Mutational analysis of a nanobody designed against a B30.2/SPRY domain

The target is a B30.2/SPRY domain-containing protein from Polarella glacialis: MEVGTYMWGFKIHTLKNNHWVFLGVIASQRPGDNSYNDPSSYGWACGGADSSGRCMAFQKGVNMPSHGGWSGFQEGDDVTMQLNVDSGVLRMKVARLPQTVFHFTGLDQATPWRVHVNLFSSEDKVELLSAGQF

The starting binder is a nanobody, numbered sequentially along its chain: QVQLQESGGGLVQPGGSLRLSCSASGSIADIFSVGWYRQALGKQRELVANIFLDGIAEYIDSVKGRFTISRDNAKNMVYLQMNSLKPEDTAVYFCNAMDFSTGGRLRIIHYWGQGTQVTVSS

Predicted structure:
């Protein structure tokens, strides 16, 4: 994702209680084991049901607790993301949460952005859903 | 579904102003983005401005500082204030709403109005 506006989705098929998932973007080609802490990493993370107080939003790989009232993913969620590369805005909408969009601004990496997923457990399942370019 | 109806188009001199309104038949409070596109004679339809659920508006460069978009979710209205109009702004203006369908594959859904003509001529 180098220029323009991109949209994609995730379907969270399985997310066991207290399991953790990260959904977002990254620009680093070779992130370390905890890729959500990469300085180019932006996204949202939380476990399944009853993950209050453990919801995380990562800005430049730094955990930003209580960011925008983010309350976590659940099994069965439909998640849509939009990245406007030119304006540096990343947005996320969760179908379960009405009238709510979470966002980051200031995404200004020189290298191309990629969709990024980090799963805590092999028991969990997230499917990437591609959409047509605008 | 959402049905959109534009109003406020017309003939105006260069440097003048117009305010476009768009009335929605259903709630726009949960619609991901609403906005305006335009299509000049012989050209492809292009984005002019949109405004997202987070309240952030985006504009194409040629209208920045001259046009202002707003949405009133309670009244199901979208507005485009157009100031300092130029002949190059002459086009049919379309109200747009954009949302998603998530059954199986992510699909982007656009709803369009019928369009309203804006003509800027000396």
């Amino acid at each position: 994702m180098e220029v323009g506006t991109y949209m994609w989705g995730f379907k969270i098929h399985t997310l066991k209680n207290n399991h953790w998932v990260f959904l977002g973007v990254i620009a680093s080609q070779r992130p370390g084991d905890n890729s959500y802490n990469d300085p180019s990493s932006y996204g949202w993370a939380c476990g399944g049901a009853d993950s209050s107080g453990r919801c995380m939003a990562f800005q430049k790989g730094v955990n930003m607790p209580s960011h925008g009232g983010w309350s976590g993913f659940q099994e069965g969620d439909d998640v849509t993301m939009q990245l406007n590369v030119d304006s540096g805005v990343l947005r996320m909408k969760v179908a379960r949460l009405p009238q709510t969009v979470f966002h980051f601004t200031g995404l200004d990496q020189a290298t191309p952005w990629r969709v990024h997923v980090n799963l805590f457990s092999s028991e969990d399942k997230v499917e990437l859903l591609s959409a047509g370019q605008f | 579904q959402v049905q959109l109806q534009e109003s406020g188009g017309g003939l105006v001199q260069p440097g003048g102003s117009l305010r476009l309104s768009c009335s929605a038949s259903g709630s726009i409070a949960d619609i991901f983005s609403v906005g305006w596109y335009r299509q000049a004679l012989g050209k492809q339809r292009e984005l002019v401005a949109n405004i997202f659920l987070d309240g952030i508006a985006e504009y194409i460069d040629s209208v920045k500082g001259r046009f202002t978009i707003s949405r009133d979710n309670a009244k199901n209205m979208v507005y485009l204030q157009m100031n300092s109009l130029k002949p190059e702004d002459t086009a049919v203006y379309f109200c747009n709403a954009m949302d998603f369908s998530t059954g199986g594959r992510l699909r982007i859904i656009h709803y369009w109005g019928q369009g309203t003509q804006v003509t800027v001529s000396s």

All structures and binding outcomes described here are computed predictions, not experimental measurements.

Predicted binding to the target, given F100Q+T102H, drops. In the binder's CDR3, Phe100 lies against target Met7 and Thr80, whereas Gln100 hydrogen-bonds to Thr80 and leaves Met7. Thr102 hydrogen-bonds to target Asp78, which His102 only grazes. Binder Leu106 also loses target Thr80 and Ala131. Reduced nonpolar contact and the missing bond to Asp78 are both plausible causes, and the starting design remains the parent.

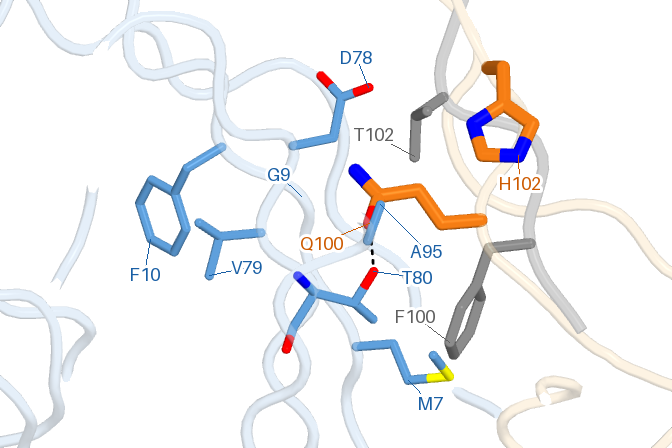
F100Q+T102H near target Met7, Asp78 and Thr80, with old side chains in gray, new ones in orange and target residues in blue. Only one of the repeated predictions is pictured each time, with dashes for its possible hydrogen bonds; only those that persist from model to model count as bonds in the text.

The G104D variant is predicted to be an affinity-enhancing change. In CDR3, Gly104 skims target Leu129, and Asp104 makes only marginal contact with Glu127 and Leu129. Nearby, however, binder Leu106 gains a hydrogen bond between its backbone and that of target Gly132. Replacing a flexible glycine may therefore help indirectly, by settling the loop. This variant becomes the parent.

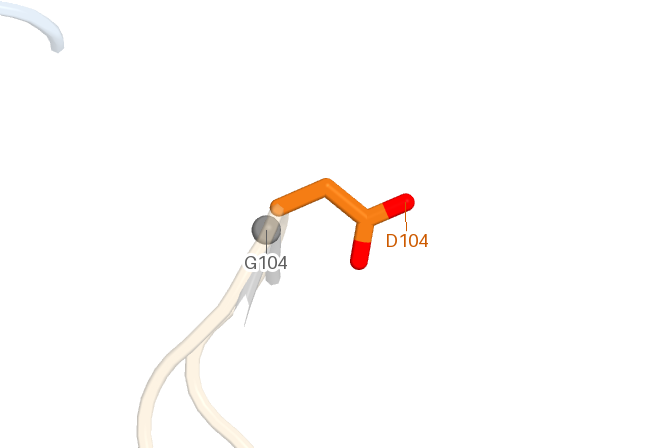
G104D, with no target residue close enough to be drawn.

D30S+F100P appears to improve modelled binding. In CDR1, Asp30 forms a salt bridge with target Lys93 and a hydrogen bond to the backbone of Gln99. Ser30 instead bonds to Lys93 through its own backbone and rests against target Pro98. Pro100 retains the phenylalanine's contacts with target Met7 and Thr80, though not one with Lys93, and may stiffen CDR3 while keeping this position nonpolar. The contributions cannot be separated, and both mutations are carried forward.

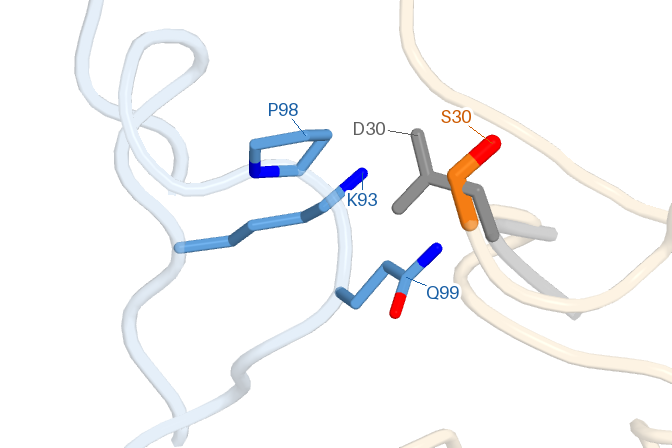
D30S beside target Lys93, Pro98 and Gln99.

With F52M+D54P, predicted binding drops sharply. In the parent's CDR2, Phe52 lies against target Gln82 and Arg91, while Asp54 forms a salt bridge with Arg91, hydrogen-bonds to His103 and touches Val101. The variant cannot be placed reliably on the target, so its contacts are unknown, but proline can supply neither of the aspartate's polar interactions. The parent is retained.

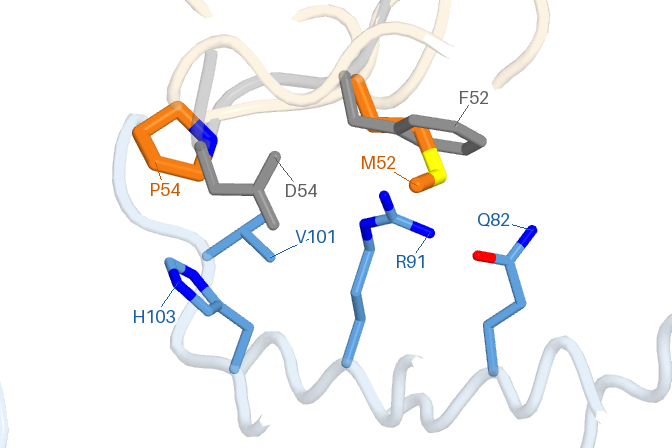
F52M+D54P laid onto the parent's pose, with target Gln82, Arg91, Val101 and His103.

In the modelled complex, E58R is an affinity-reducing change. Glu58 in CDR2 pairs with target Arg91 and hydrogen-bonds to Asn84. Arg58 loses both interactions and bonds to target Thr5 instead, while the bond from binder Ser30 to target Lys93 also disappears. The new contact probably cannot compensate for reversing a charge that complements Arg91, and Glu58 stays.

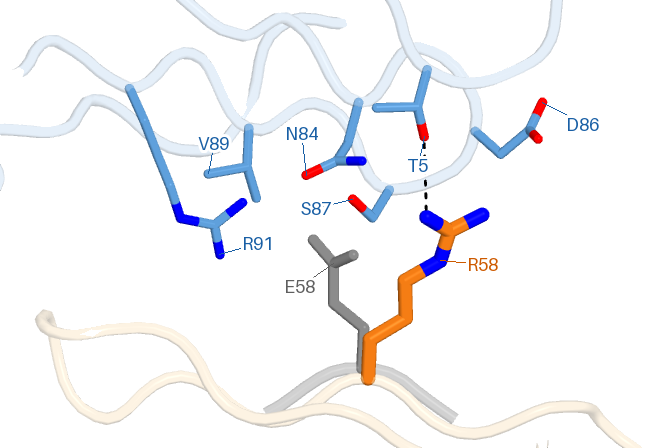
E58R among target Thr5, Asn84, Ser87 and Arg91.

F52Q+D54T appears to impair predicted binding severely. No dependable arrangement of the complex emerges. Glutamine replaces the aromatic ring beside target Gln82 and Arg91, and threonine, though able to form hydrogen bonds, lacks the charge with which Asp54 engages Arg91. Either change could be responsible, and neither is kept.

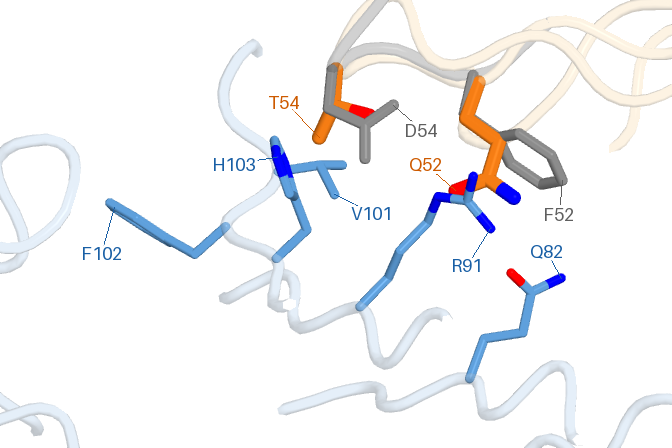
F52Q+D54T superimposed on the parent's pose, near target Gln82, Arg91, Val101 and His103.

Computed binding, given L53T, falls steeply. Leu53 in CDR2 spans target Lys93, Gln99 and Val101, whereas the shorter, more polar threonine reaches only Val101. Lysine and glutamine have hydrocarbon segments beneath their polar tips, and covering these with leucine is probably an important part of the interface. Leu53 is retained.

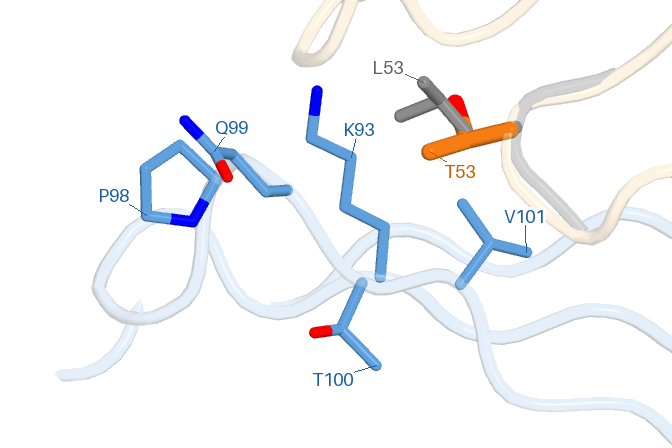
L53T facing target Lys93, Gln99 and Val101.

The A29T+D54S variant is expected to be a strongly affinity-reducing change. In the parent, Ala29 in CDR1 touches target Gln99, and Asp54 engages Arg91 and His103. The variant has no trustworthy bound structure. Loss of the acid at position 54 is again a likely cause, although a contribution from Thr29 cannot be excluded. The parent is unchanged.

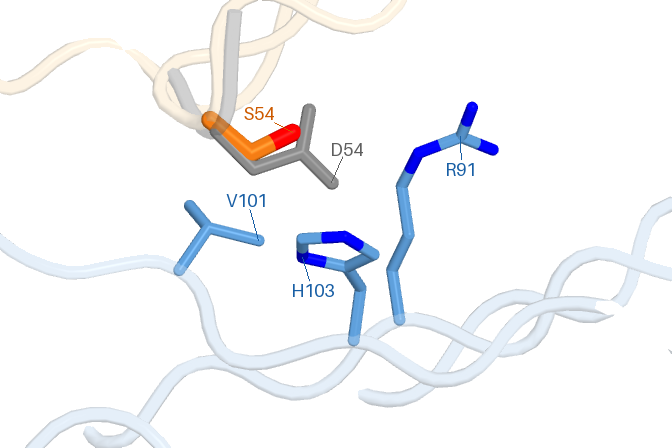
D54S near target Arg91, Val101 and His103.

S30N+F52Q appears to weaken modelled binding greatly. Asn30 stays against target Pro98 but exchanges the backbone bond to Lys93 for a hydrogen bond to Gln99. Gln52 still touches target Arg91 and now hydrogen-bonds to Gln82, where phenylalanine simply lay against it. The contacts alone do not explain so large a loss. Removing water from the new amides may cost more than their bonds return, and the pair is discarded.

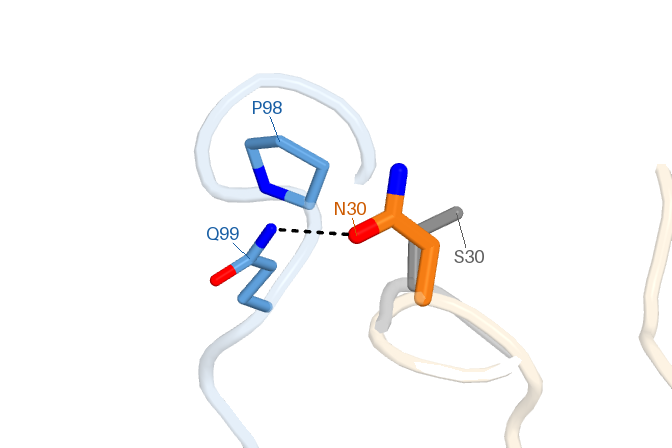
S30N beside target Pro98 and Gln99.

Predicted binding with F32Y+R105Y drops sharply. Phe32 in CDR1 sits among target Met7, Gln82, Arg91, Lys93 and Val101, while Arg105 in CDR3 merely brushes Leu129. The variant's placement is too uncertain to yield contacts. An added hydroxyl in the crowded site around Phe32 is the likelier problem, but it is not tested alone. Neither mutation is adopted.

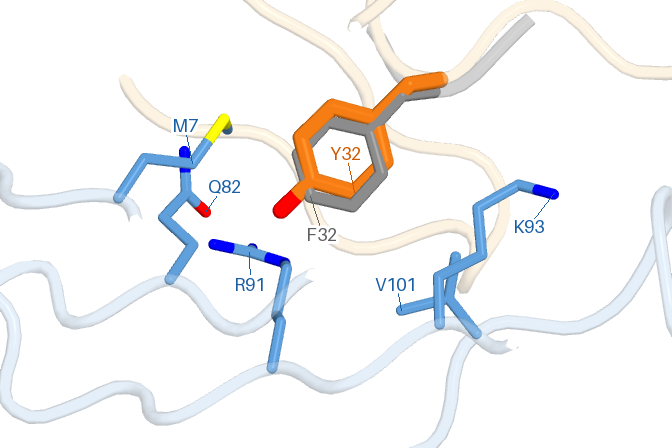
F32Y among target Met7, Gln82, Arg91, Lys93 and Val101.

D54G is computed to be a strongly affinity-reducing change. Glycine removes the side chain that engages target Arg91, Val101 and His103, and no reliable binding mode remains. This mutation isolates position 54, showing that replacing the aspartate can by itself disrupt the predicted complex. Lost interactions probably dominate, perhaps compounded by a looser CDR2. Asp54 stays.

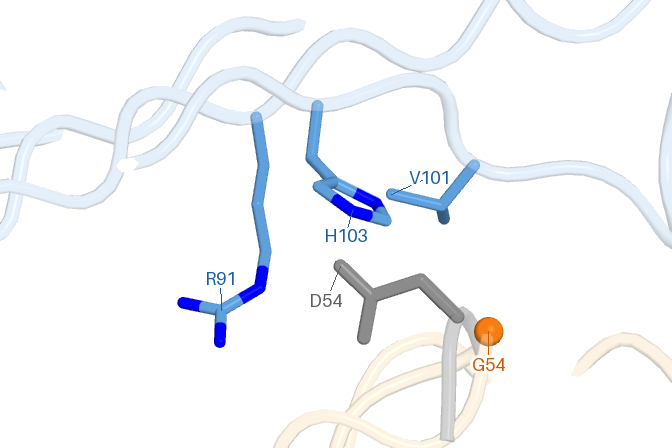
D54G laid onto the parent's pose, with target Arg91, Val101 and His103.

D54E appears to have essentially no effect on predicted binding. Glu54 preserves the salt bridge to target Arg91 and the contacts with Val101 and His103, but loses the hydrogen bond to His103. Set against the variants carrying proline, threonine, serine or glycine here, this suggests that negative charge matters more than that bond or the exact side-chain length. The parent keeps aspartate.

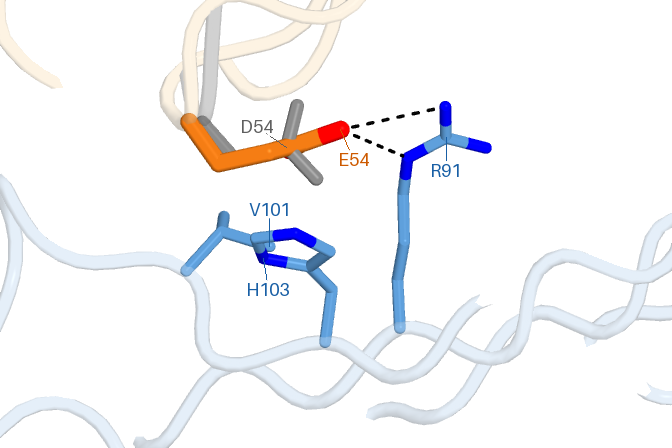
D54E beside target Arg91, Val101 and His103.

Modelled binding, given F52A+T102V, rises. Ala52 gives up target Gln82 but still touches Arg91, which gains a hydrogen bond from the backbone of binder Ile56 and added contact with Asp54. Val102 loses threonine's hydrogen bond to target Asp78, yet stays against that residue and also meets Lys11 and Leu129. A smaller residue at 52 may let Arg91 settle against CDR2, and valine may fit its surroundings better. Neither effect is isolated, and both mutations enter the parent.

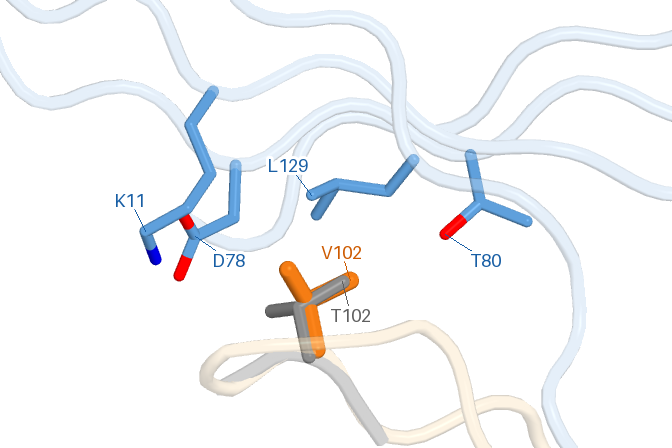
T102V among target Lys11, Asp78, Thr80 and Leu129.

The L53F+D99G variant is predicted to reduce affinity greatly. In the parent, Leu53 fits against target Lys93, Gln99 and Val101, and Asp99 in CDR3 forms a salt bridge with Lys93. The variant yields no credible complex. Phenylalanine may be too bulky for the leucine's site, while glycine removes the charge that pairs with Lys93. Both mutations are set aside.

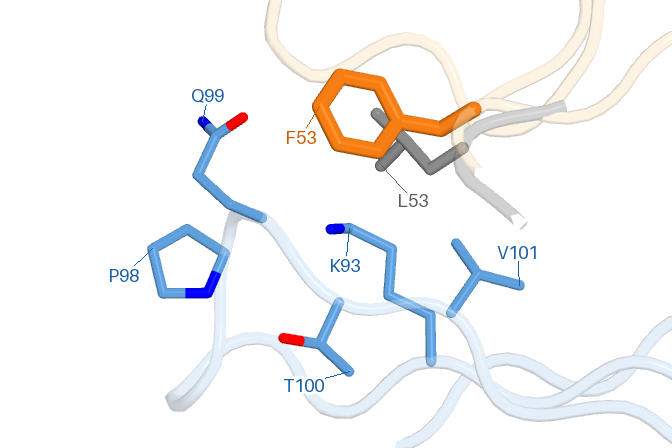
L53F facing target Lys93, Gln99 and Val101.

P100G+G103P appears to impair computed binding severely. Within the parent's CDR3, Pro100 contacts target Met7 and Thr80, and the backbone of Gly103 hydrogen-bonds to target Lys11. The variant's bound geometry is unresolved. The swap frees a constrained position and constrains a flexible one, which could distort the loop and disturb both sets of contacts. The parent stands.

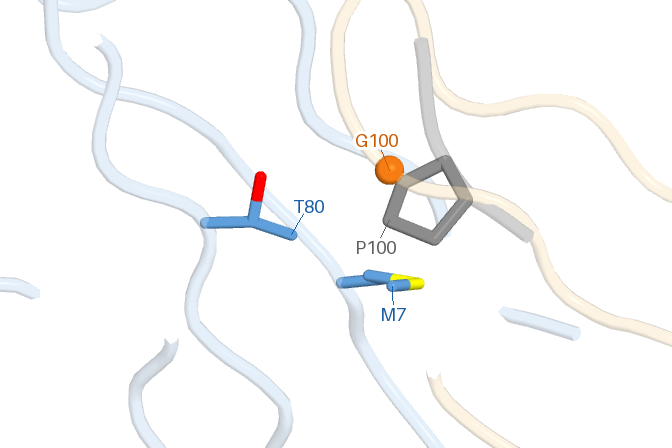
P100G near target Met7 and Thr80.

With L53F+G103R, expected binding falls steeply. Again, the binder has no well-defined position on the target. Phenylalanine may crowd the leucine's site at target Lys93, Gln99 and Val101, and arginine may disfavor the backbone shape that lets Gly103 reach target Lys11. Both variants containing L53F fare poorly, but each also alters another contacting residue, so the cause remains open. Neither mutation is kept.

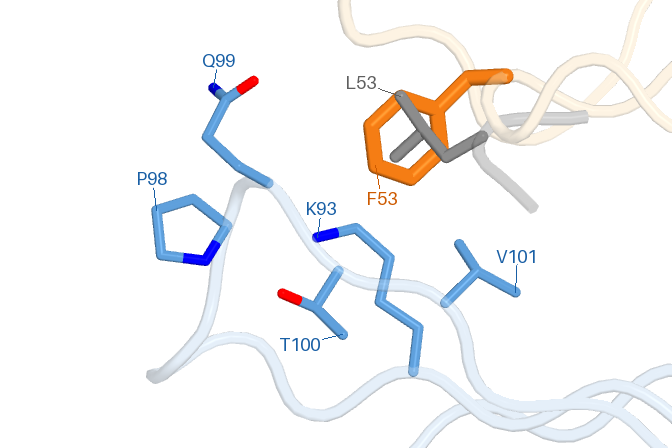
L53F with target Lys93, Pro98, Gln99 and Val101.

For the modelled complex, A29G is an affinity-neutral change. In this parent, Ala29 makes only glancing contact with target Pro98 and Gln99, and glycine does the same. The methyl group seems to contribute little at this edge of the interface, and the mutation is not carried forward.

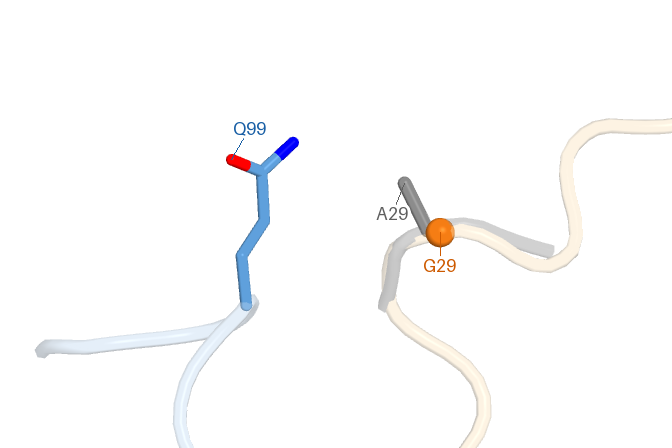
A29G beside target Gln99.

The best design overall carries D30S+F52A+F100P+T102V+G104D. It is predicted to bind far better than the starting nanobody, and its interface is modelled with confidence.

Its sequence is: QVQLQESGGGLVQPGGSLRLSCSASGSIASIFSVGWYRQALGKQRELVANIALDGIAEYIDSVKGRFTISRDNAKNMVYLQMNSLKPEDTAVYFCNAMDPSVGDRLRIIHYWGQGTQVTVSS

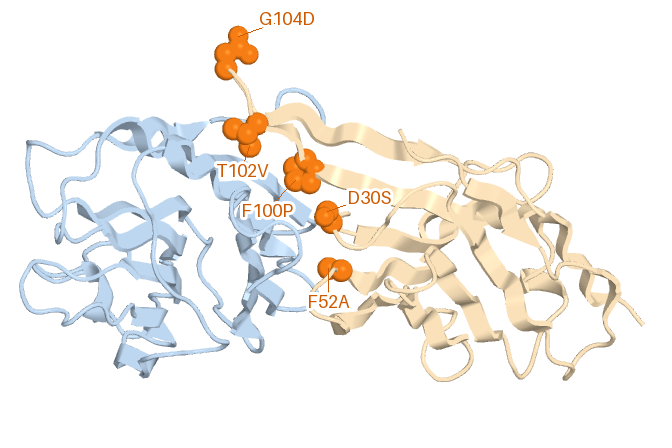
The final complex, with the target in pale blue, the binder in pale orange and side chains that differ from the start as orange spheres.

The predictions favor a binder that meets target Arg91 and Lys93 with acidic side chains and surrounds them with well-fitted nonpolar ones. Arg91 is best served by aspartate or glutamate at binder position 54 together with Glu58, while Lys93 pairs with binder Asp99 and the backbone of Ser30. Binder Leu53 and Phe32 cover the adjoining surface around target Val101. Single mutations support the roles of positions 53, 54 and 58, whereas those of 30, 32 and 99 rest on contacts and paired mutations. Position 52 needs no aromatic ring, since alanine serves well alongside Val102.

In CDR3, the favored combination places compact nonpolar residues against the target, with Pro100 on Met7 and Thr80 and Val102 on Lys11, Asp78 and Leu129. It keeps Gly103 for its backbone bond and includes Asp104, whose benefit seems indirect. The predictions argue against removing the acid at 54, reversing the charge at 58 or shortening Leu53 to threonine. More tentatively, they disfavor phenylalanine at 53, glutamine at 52 or 100, tyrosine at 32, and exchanging the proline and glycine at 100 and 103.